# Fitting a nanobody to a bacterial DUF4258 protein

A tryptophan sits at the end of a loop, flanked by two glutamines, just where the chain enters a strand. Together with nearby hydrophobic side chains and a glutamate, it marks the site on our target, a bacterial DUF4258 domain-containing protein. All structures and binding effects described here are computed, not measured.

Target sequence: MQNRHNNLPIMFSSHAKDSMRKRGADEGDIIKTIQQSQWQEAKEGRFEAKLDFPYNKDWNKKHYSTKQVNPVFVIEQGRVVVITVYVFYFN

Starting nanobody: DVQLVESGGGLVQPGGSLRLSCAASESIISIPLVAWYRQGPGEQRELVAVIDTRDETAYADSVKGRFTISRDNAKNMVYLLMSNLRPEDTAVYYCNRGLNGPWGQGTQVTVSS

Co-folded model of the target and the binder:
Amino acid sequence: MQNRHNNLPIMFSSHAKDSMRKRGADEGDIIKTIQQSQWQEAKEGRFEAKLDFPYNKDWNKKHYSTKQVNPVFVIEQGRVVVITVYVFYFN
Amino acid sequence: DVQLVESGGGLVQPGGSLRLSCAASESIISIPLVAWYRQGPGEQRELVAVIDTRDETAYADSVKGRFTISRDNAKNMVYLLMSNLRPEDTAVYYCNRGLNGPWGQGTQVTVSS
């Protein structure tokens, strides 16, 4: 049950935007992942999260049922700043 | 395992202030992230504020400008200073290592006239 929208502000670096375009993740995927998934510690004060999405489409001429979105982010200047995103496709 | 224990809740009138405390069983300088969450009756637990080891902070929009998270490494404490409280801030408040569970008992904040 969704009772409130208490979202941390999220910003995307230019590198993150390039990675999103190249790898097939949109802002909505990343925001949902950060808000709904457990945060894990990454190197150098960074954090990461992962979320699997139903996909059931072709990526690079091959069909995949699932897309996993894996943003890497930090907290800076009162916000979550997405540094990059990894995306994995699998069945 | 690091244990975090919440305290400082109570009954307060609208517009009032409270400071919640989060006491750690180990040094908080080794904890990458501490977060405050809250859960109202019949609601999902929601993130309110986070602080990392560099004292970088972020807040949910609903509390920004009214709540301040801070840490005191010497006392092994994380605080949530809540100002200009509203009835919708009524909830059990939890501090956590910025991750889902395990959750402590929490501390009840009730904002009511």
């Amino acid at each position: 049950m969704q009772n409130r929208h208490n979202n941390l502000p999220i910003m995307f670096s230019s590198h993150a935007k390039d990675s999103m375009r190249k790898r097939g993740a949109d802002e909505g995927d990343i925001i949902k992942t950060i808000q709904q998934s457990q945060w894990q510690e990454a190197k150098e004060g960074r954090f990461e999260a992962k979320l699997d999405f139903p996909y059931n489409k072709d990526w690079n001429k091959k069909h995949y049922s699932t897309k996993q979105v894996n943003p890497v982010f930090v907290i800076e200047q009162g916000r979550v700043v997405v540094i990059t995103v990894y995306v994995f496709y699998f069945n | 395992d690091v244990q975090l224990v919440e305290s400082g809740g109570g009954l307060v009138q609208p517009g009032g202030s409270l400071r919640l405390s989060c006491a750690a069983s180990e040094s908080i300088i080794s904890i990458p992230l501490v977060a405050w969450y809250r859960q109202g009756p019949g609601e999902q637990r929601e993130l309110v504020a986070v602080i990392d080891t560099r004292d970088e902070t972020a807040y949910a929009d609903s509390v920004k400008g009214r709540f301040t998270i801070s840490r005191d490494n010497a006392k092994n404490m994380v605080y949530l200073l809540m100002s200009n409280l509203r009835p919708e801030d009524t909830a059990v408040y939890y501090c956590n290592r910025g991750l889902n569970g395990p959750w402590g008992q929490g501390t009840q904040v009730t904002v009511s006239s």

Numbering runs sequentially along each chain, without an antibody scheme. Initially, the nanobody's CDR1 loop rests on target W39, E41 and F47, CDR2 meets target L8 and the stretch from I75 to R79, and CDR3 reaches target Q38 and W39. Each variant changes the nanobody and is compared with the working design, the best one so far.

## 1. L33F/R54K

L33F/R54K is predicted to be harmless but no better, so it is not kept. In CDR1, phenylalanine preserves leucine's packing against target W39 and F47 and adds Q40. In CDR2, lysine loses arginine's hydrogen bond to the target I75 backbone. Elsewhere, binder Y37 and N96 pick up target S37 and Q38, so gains and losses may cancel.

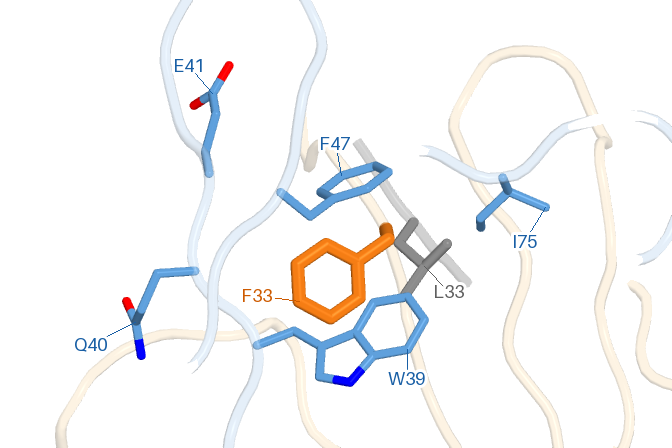
L33F, with the old side chain gray, the new one orange, and target residues including W39, Q40 and F47 blue. Only one of the repeated predictions is pictured each time, with dashes for its possible hydrogen bonds; some don't hold up in repeat predictions, and the text doesn't count them.

## 2. P32G/L99Q

P32G/L99Q ranks about the same, and the starting design stays. Glycine only grazes target E41, where proline packed, and glutamine gives up leucine's contacts with target Q38 and W39. Neither original side chain seems essential.

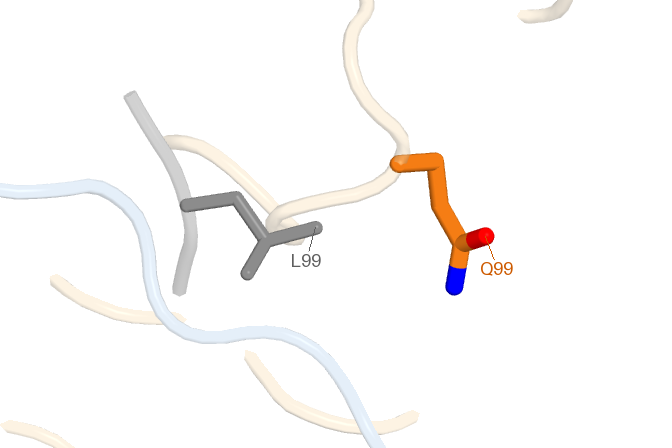
L99Q, with the old binder laid onto the new pose and no target residue near enough to draw.

## 3. R54Y/A58G

The CDR2 pair R54Y/A58G ranks far worse and is dropped. Binder R54 had bonded to the target I75 backbone, and binder A58 lay against target L8 and R79. The variant cannot be placed reliably, so its contacts are unknown. Since variant 1 tolerates losing that bond, tyrosine's bulk or glycine's flexibility is a likelier cause.

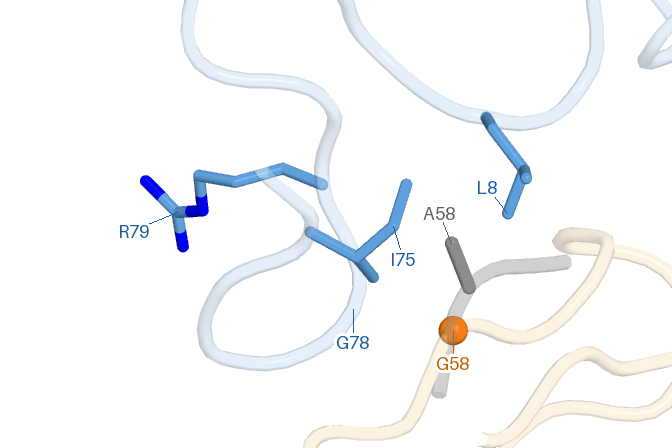
A58G beside target L8, I75, G78 and R79.

## 4. V50A/A58P/G98Y/L99N

V50A/A58P/G98Y/L99N is computed to be strongly unfavorable and yields no dependable complex. Alanine trims a valine that touched target L8 and I75, while proline constrains the CDR2 backbone. In CDR3, tyrosine adds bulk near target W39, and asparagine replaces a leucine that leaned on it. Any of these could contribute.

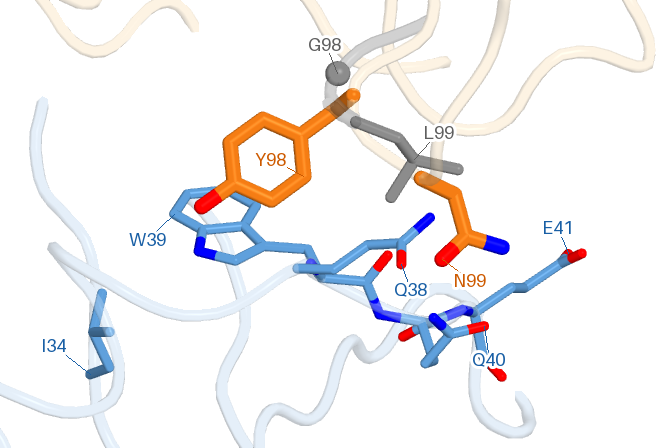
G98Y and L99N laid onto the earlier pose, near target Q38, W39 and Q40.

## 5. G98K/L99E

G98K/L99E comes out neutral and is not adopted. Where glycine only brushed target W39, lysine packs against it, pairs backbones with it and bonds to the target S37 backbone. Glutamate trades leucine's packing for a backbone hydrogen bond to target Q38, and binder E46 stops packing against target N6. New hydrogen bonds need not mean a better design.

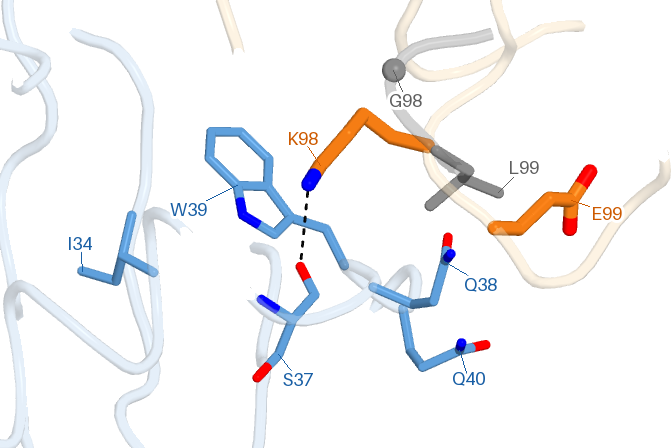
G98K and L99E alongside target S37, Q38 and W39.

## 6. D52Y/E56Y

D52Y/E56Y is predicted to be very harmful. Binder D52 had skimmed target I75, while binder E56 packed against it and bonded to the target Q77 backbone. Two aromatic rings may crowd this part of CDR2, though there is no trustworthy pose to check.

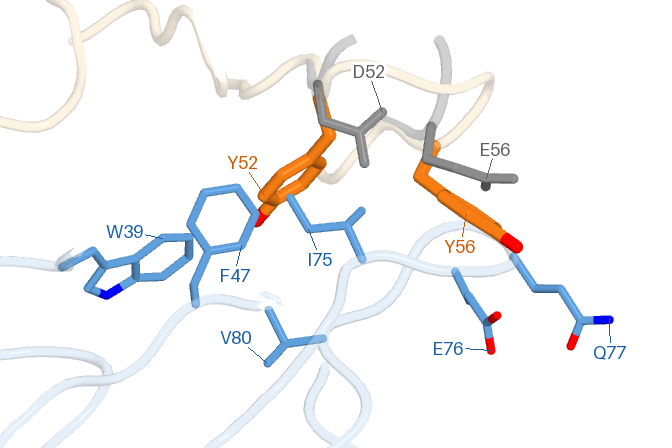
D52Y and E56Y laid onto the earlier pose, near target F47, I75 and Q77.

## 7. T57E/A58E

T57E/A58E ranks far worse, leaving the starting design in place. Binder T57 had paired backbones with target G78, and binder A58 sat against target L8 and R79. The new placement is uncertain, but burying a charge beside leucine may cost more than the nearby arginine repays.

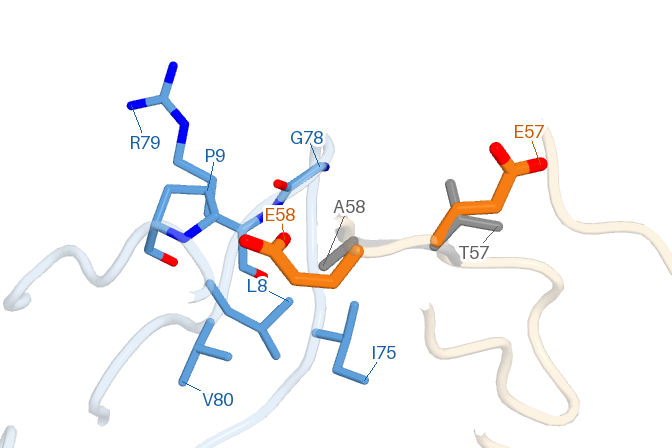
T57E and A58E laid onto the earlier pose, near target L8, G78 and R79.

## 8. T53S/G101S

T53S/G101S ranks better and becomes the working design. Binder position 53 makes no lasting contact either way. In CDR3, S101 gains a hydrogen bond to target Q38 that glycine lacked. That bond uses serine's backbone, so the benefit may come from steadying the loop, although the two changes are not separated.

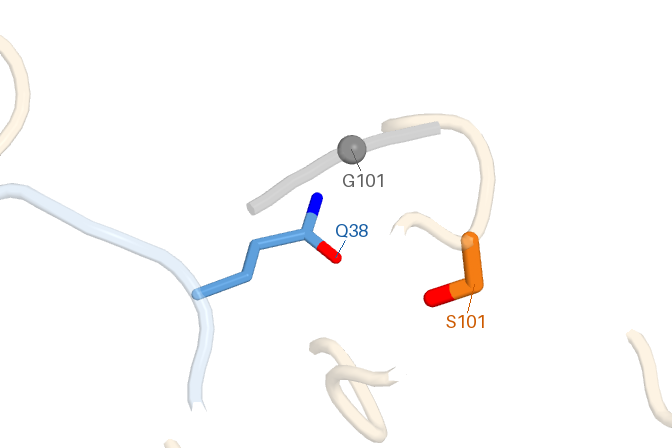
G101S and target Q38, with the old binder laid onto the new pose.

## 9. T57Q/G98A

T57Q/G98A is computed to be unfavorable and is set aside. Binder position 57 now only skirts target I75, G78 and R79, with either side chain. Alanine, like glycine, lightly touches target Q38 and W39, and also brushes Q40. These contacts do not explain the decline.

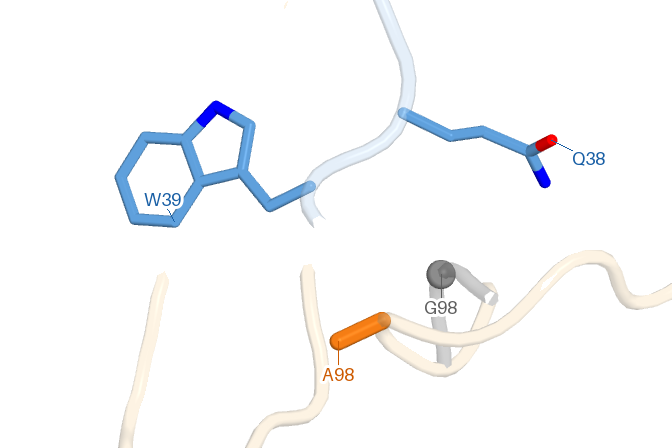
G98A next to target Q38 and W39.

## 10. L33A/S101H

L33A/S101H is predicted to be harmless, without earning a place. Alanine keeps target F47 but loses W39, while binder P32 gains contact with target F47, perhaps compensating. Histidine retains serine's backbone bond to target Q38.

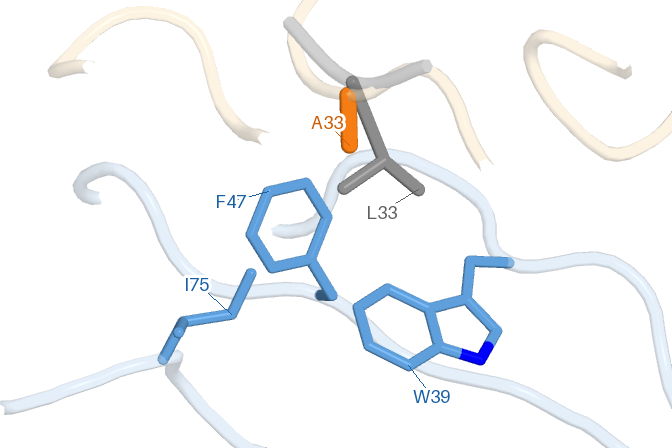
L33A facing target W39, F47 and I75.

## 11. E56F/A58V

E56F/A58V is computed to be favorable and carries forward. Binder A58 has only glancing contacts in the working design, whereas valine nestles against target P9, G78, R79 and V80. Phenylalanine gives up glutamate's packing on target I75 and bond to Q77, and binder V50 and D52 each lose some packing. Valine's fuller hydrophobic fit plausibly outweighs these losses.

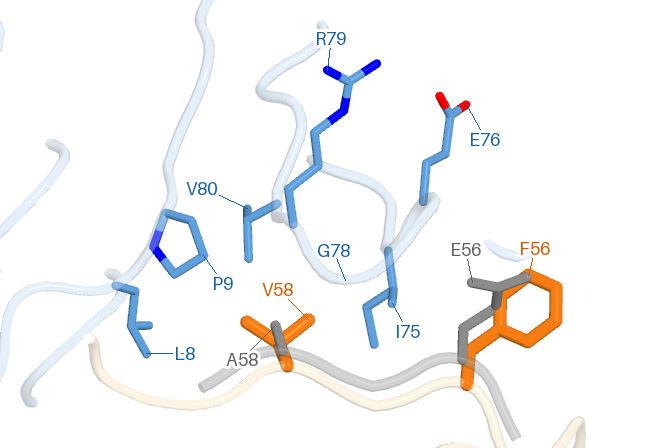
A58V and E56F among target P9, I75, R79 and V80.

## 12. R54K/G98Q

R54K/G98Q ranks far worse, with no reliable pose. Binder R54 had bonded to the target I75 backbone, and the binder G98 backbone to target Q38. R54K is tolerated in variant 1, which casts suspicion on glutamine. Yet variant 5 accepts lysine at 98, so size alone is a poor explanation.

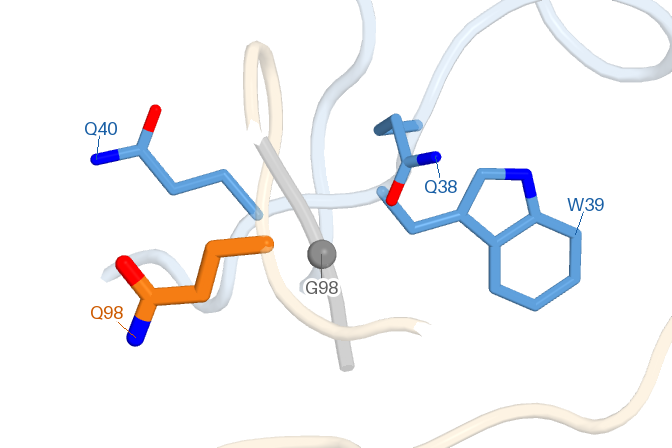
G98Q near target Q38, W39 and Q40.

## 13. D52Y/V58S

D52Y/V58S is predicted to be very harmful, and the binder's placement becomes uncertain. Small, polar serine replaces the valine lying against target P9 and V80, while tyrosine enlarges a residue at the edge of target I75. Both lost packing and crowding, as suspected in variant 6, are plausible.

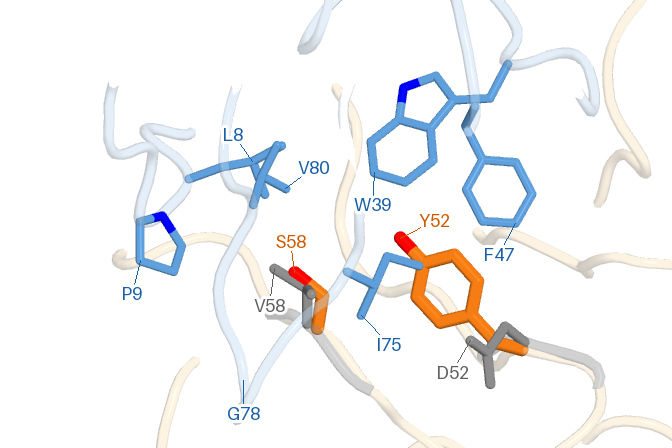
V58S and D52Y laid onto the earlier pose, near target P9, F47, I75 and V80.

## 14. P32V/L33I/F56E/L99R

P32V/L33I/F56E/L99R ranks better and is the new working design. The CDR1 replacements keep their packing partners, and the restored glutamate only grazes target I75 and Q77. Arginine sheds leucine's packing against target Q38 and Q40, keeps the backbone pairing with W39 and forms a salt bridge to E41.

That charge pairing is an attractive explanation, but it is not tested alone. Binder N100 also takes over from G98 in bonding to target Q38, and binder V58 loses target G78.

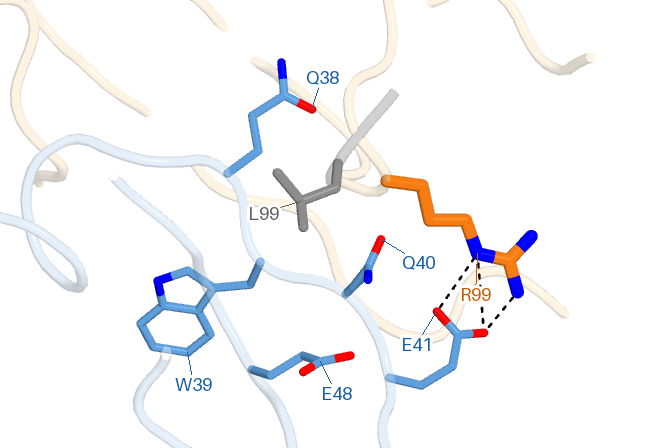
L99R with target Q38, W39, Q40 and E41.

## 15. D52T/D55G

D52T/D55G is predicted to be helpful, and both changes are kept. Binder D52 had come to rest on target I75, whereas threonine packs against target F47, a ring that may suit its methyl group. Binder position 55 has no stable contact before or after, so any effect there probably comes through loop shape or charge.

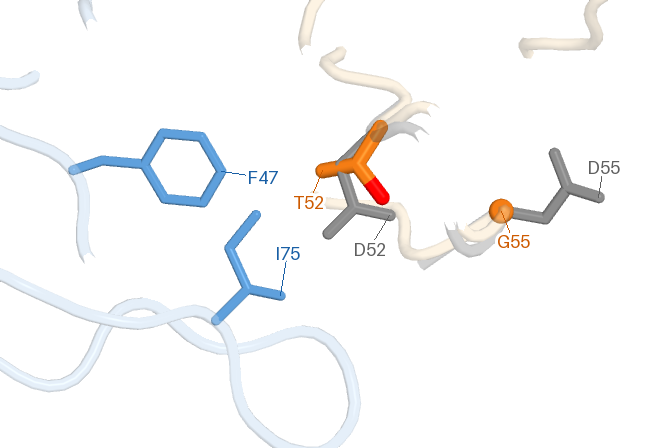
D52T and D55G with target F47 and I75.

## 16. V32Y/I33L/S53T/S101A

V32Y/I33L/S53T/S101A is computed to be strongly unfavorable and is discarded. Tyrosine holds target E41 but loses valine's contact with F47. Leucine and alanine preserve their predecessors' contacts, and binder position 53 still has none. Binder N100 also loses its bond to target Q38, so both CDR1 and CDR3 may fit less well.

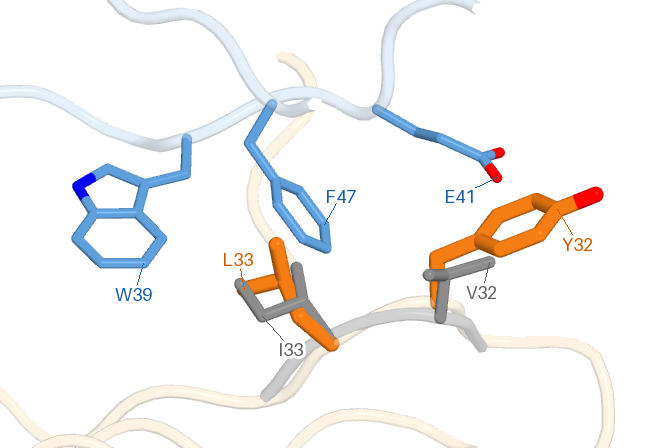
V32Y and I33L beside target W39, E41 and F47.

## 17. T52N/Y59I/G98D/R99K

T52N/Y59I/G98D/R99K ranks worse. Asparagine loses threonine's packing against target F47, while binder position 59 stays peripheral. Aspartate brings a negative charge near target E41, and lysine swaps arginine's salt bridge and backbone pairing for a backbone bond to target Q38.

Binder Y37, N96 and N100 lose contacts too, although binder D61 gains target N7. A poorer charge match probably contributes.

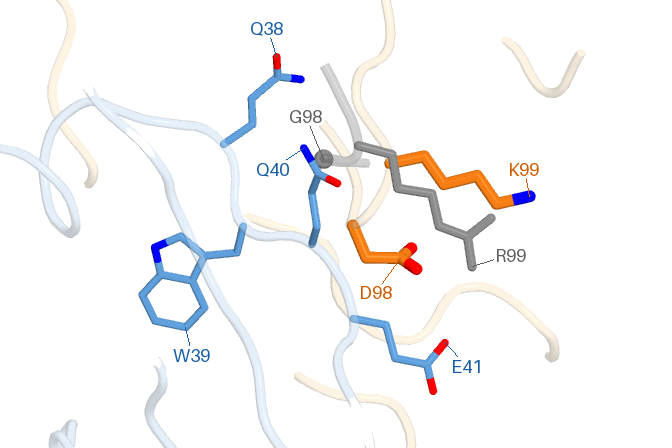
G98D and R99K near target Q38, W39 and E41.

## What this target wants from a binder

The best design is variant 15, carrying P32V/L33I/D52T/T53S/D55G/A58V/L99R/G101S. It ranks far better than the start, and its interface is confidently predicted.

Final nanobody: DVQLVESGGGLVQPGGSLRLSCAASESIISIVIVAWYRQGPGEQRELVAVITSRGETVYADSVKGRFTISRDNAKNMVYLLMSNLRPEDTAVYYCNRGRNSPWGQGTQVTVSS

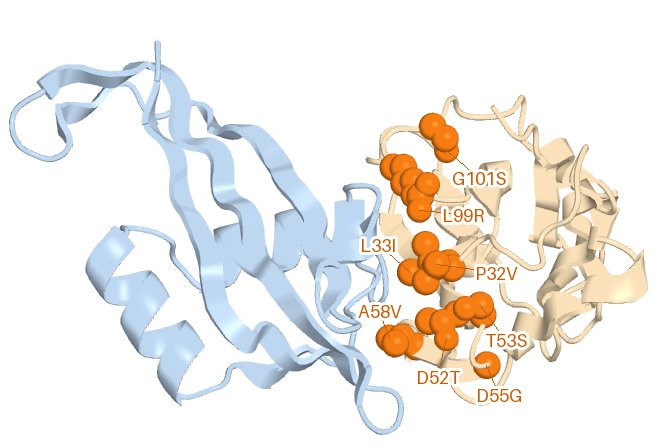
The final complex, with the target pale blue, the binder pale orange and side chains that differ from the start as orange spheres.

The predictions favor compact, branched side chains on the target's hydrophobic surfaces. Binder V32, I33 and T52 gather around target F47, binder I33 and V50 cover target W39, and binder V58 meets target P9, I75 and V80. The unchanged framework joins in, with binder L47 against target L8, Q35 and W39.

In CDR3, they favor arginine at 99 opposite target E41, with hydrogen bonds from the backbone of binder positions 99 to 101 to target W39 and Q38.

They disfavor variants with tyrosine at binder position 32 or 52, aspartate at 98, or glycine, proline, glutamate or serine at 58. Because every variant combines changes, these preferences are inferences about the individual positions.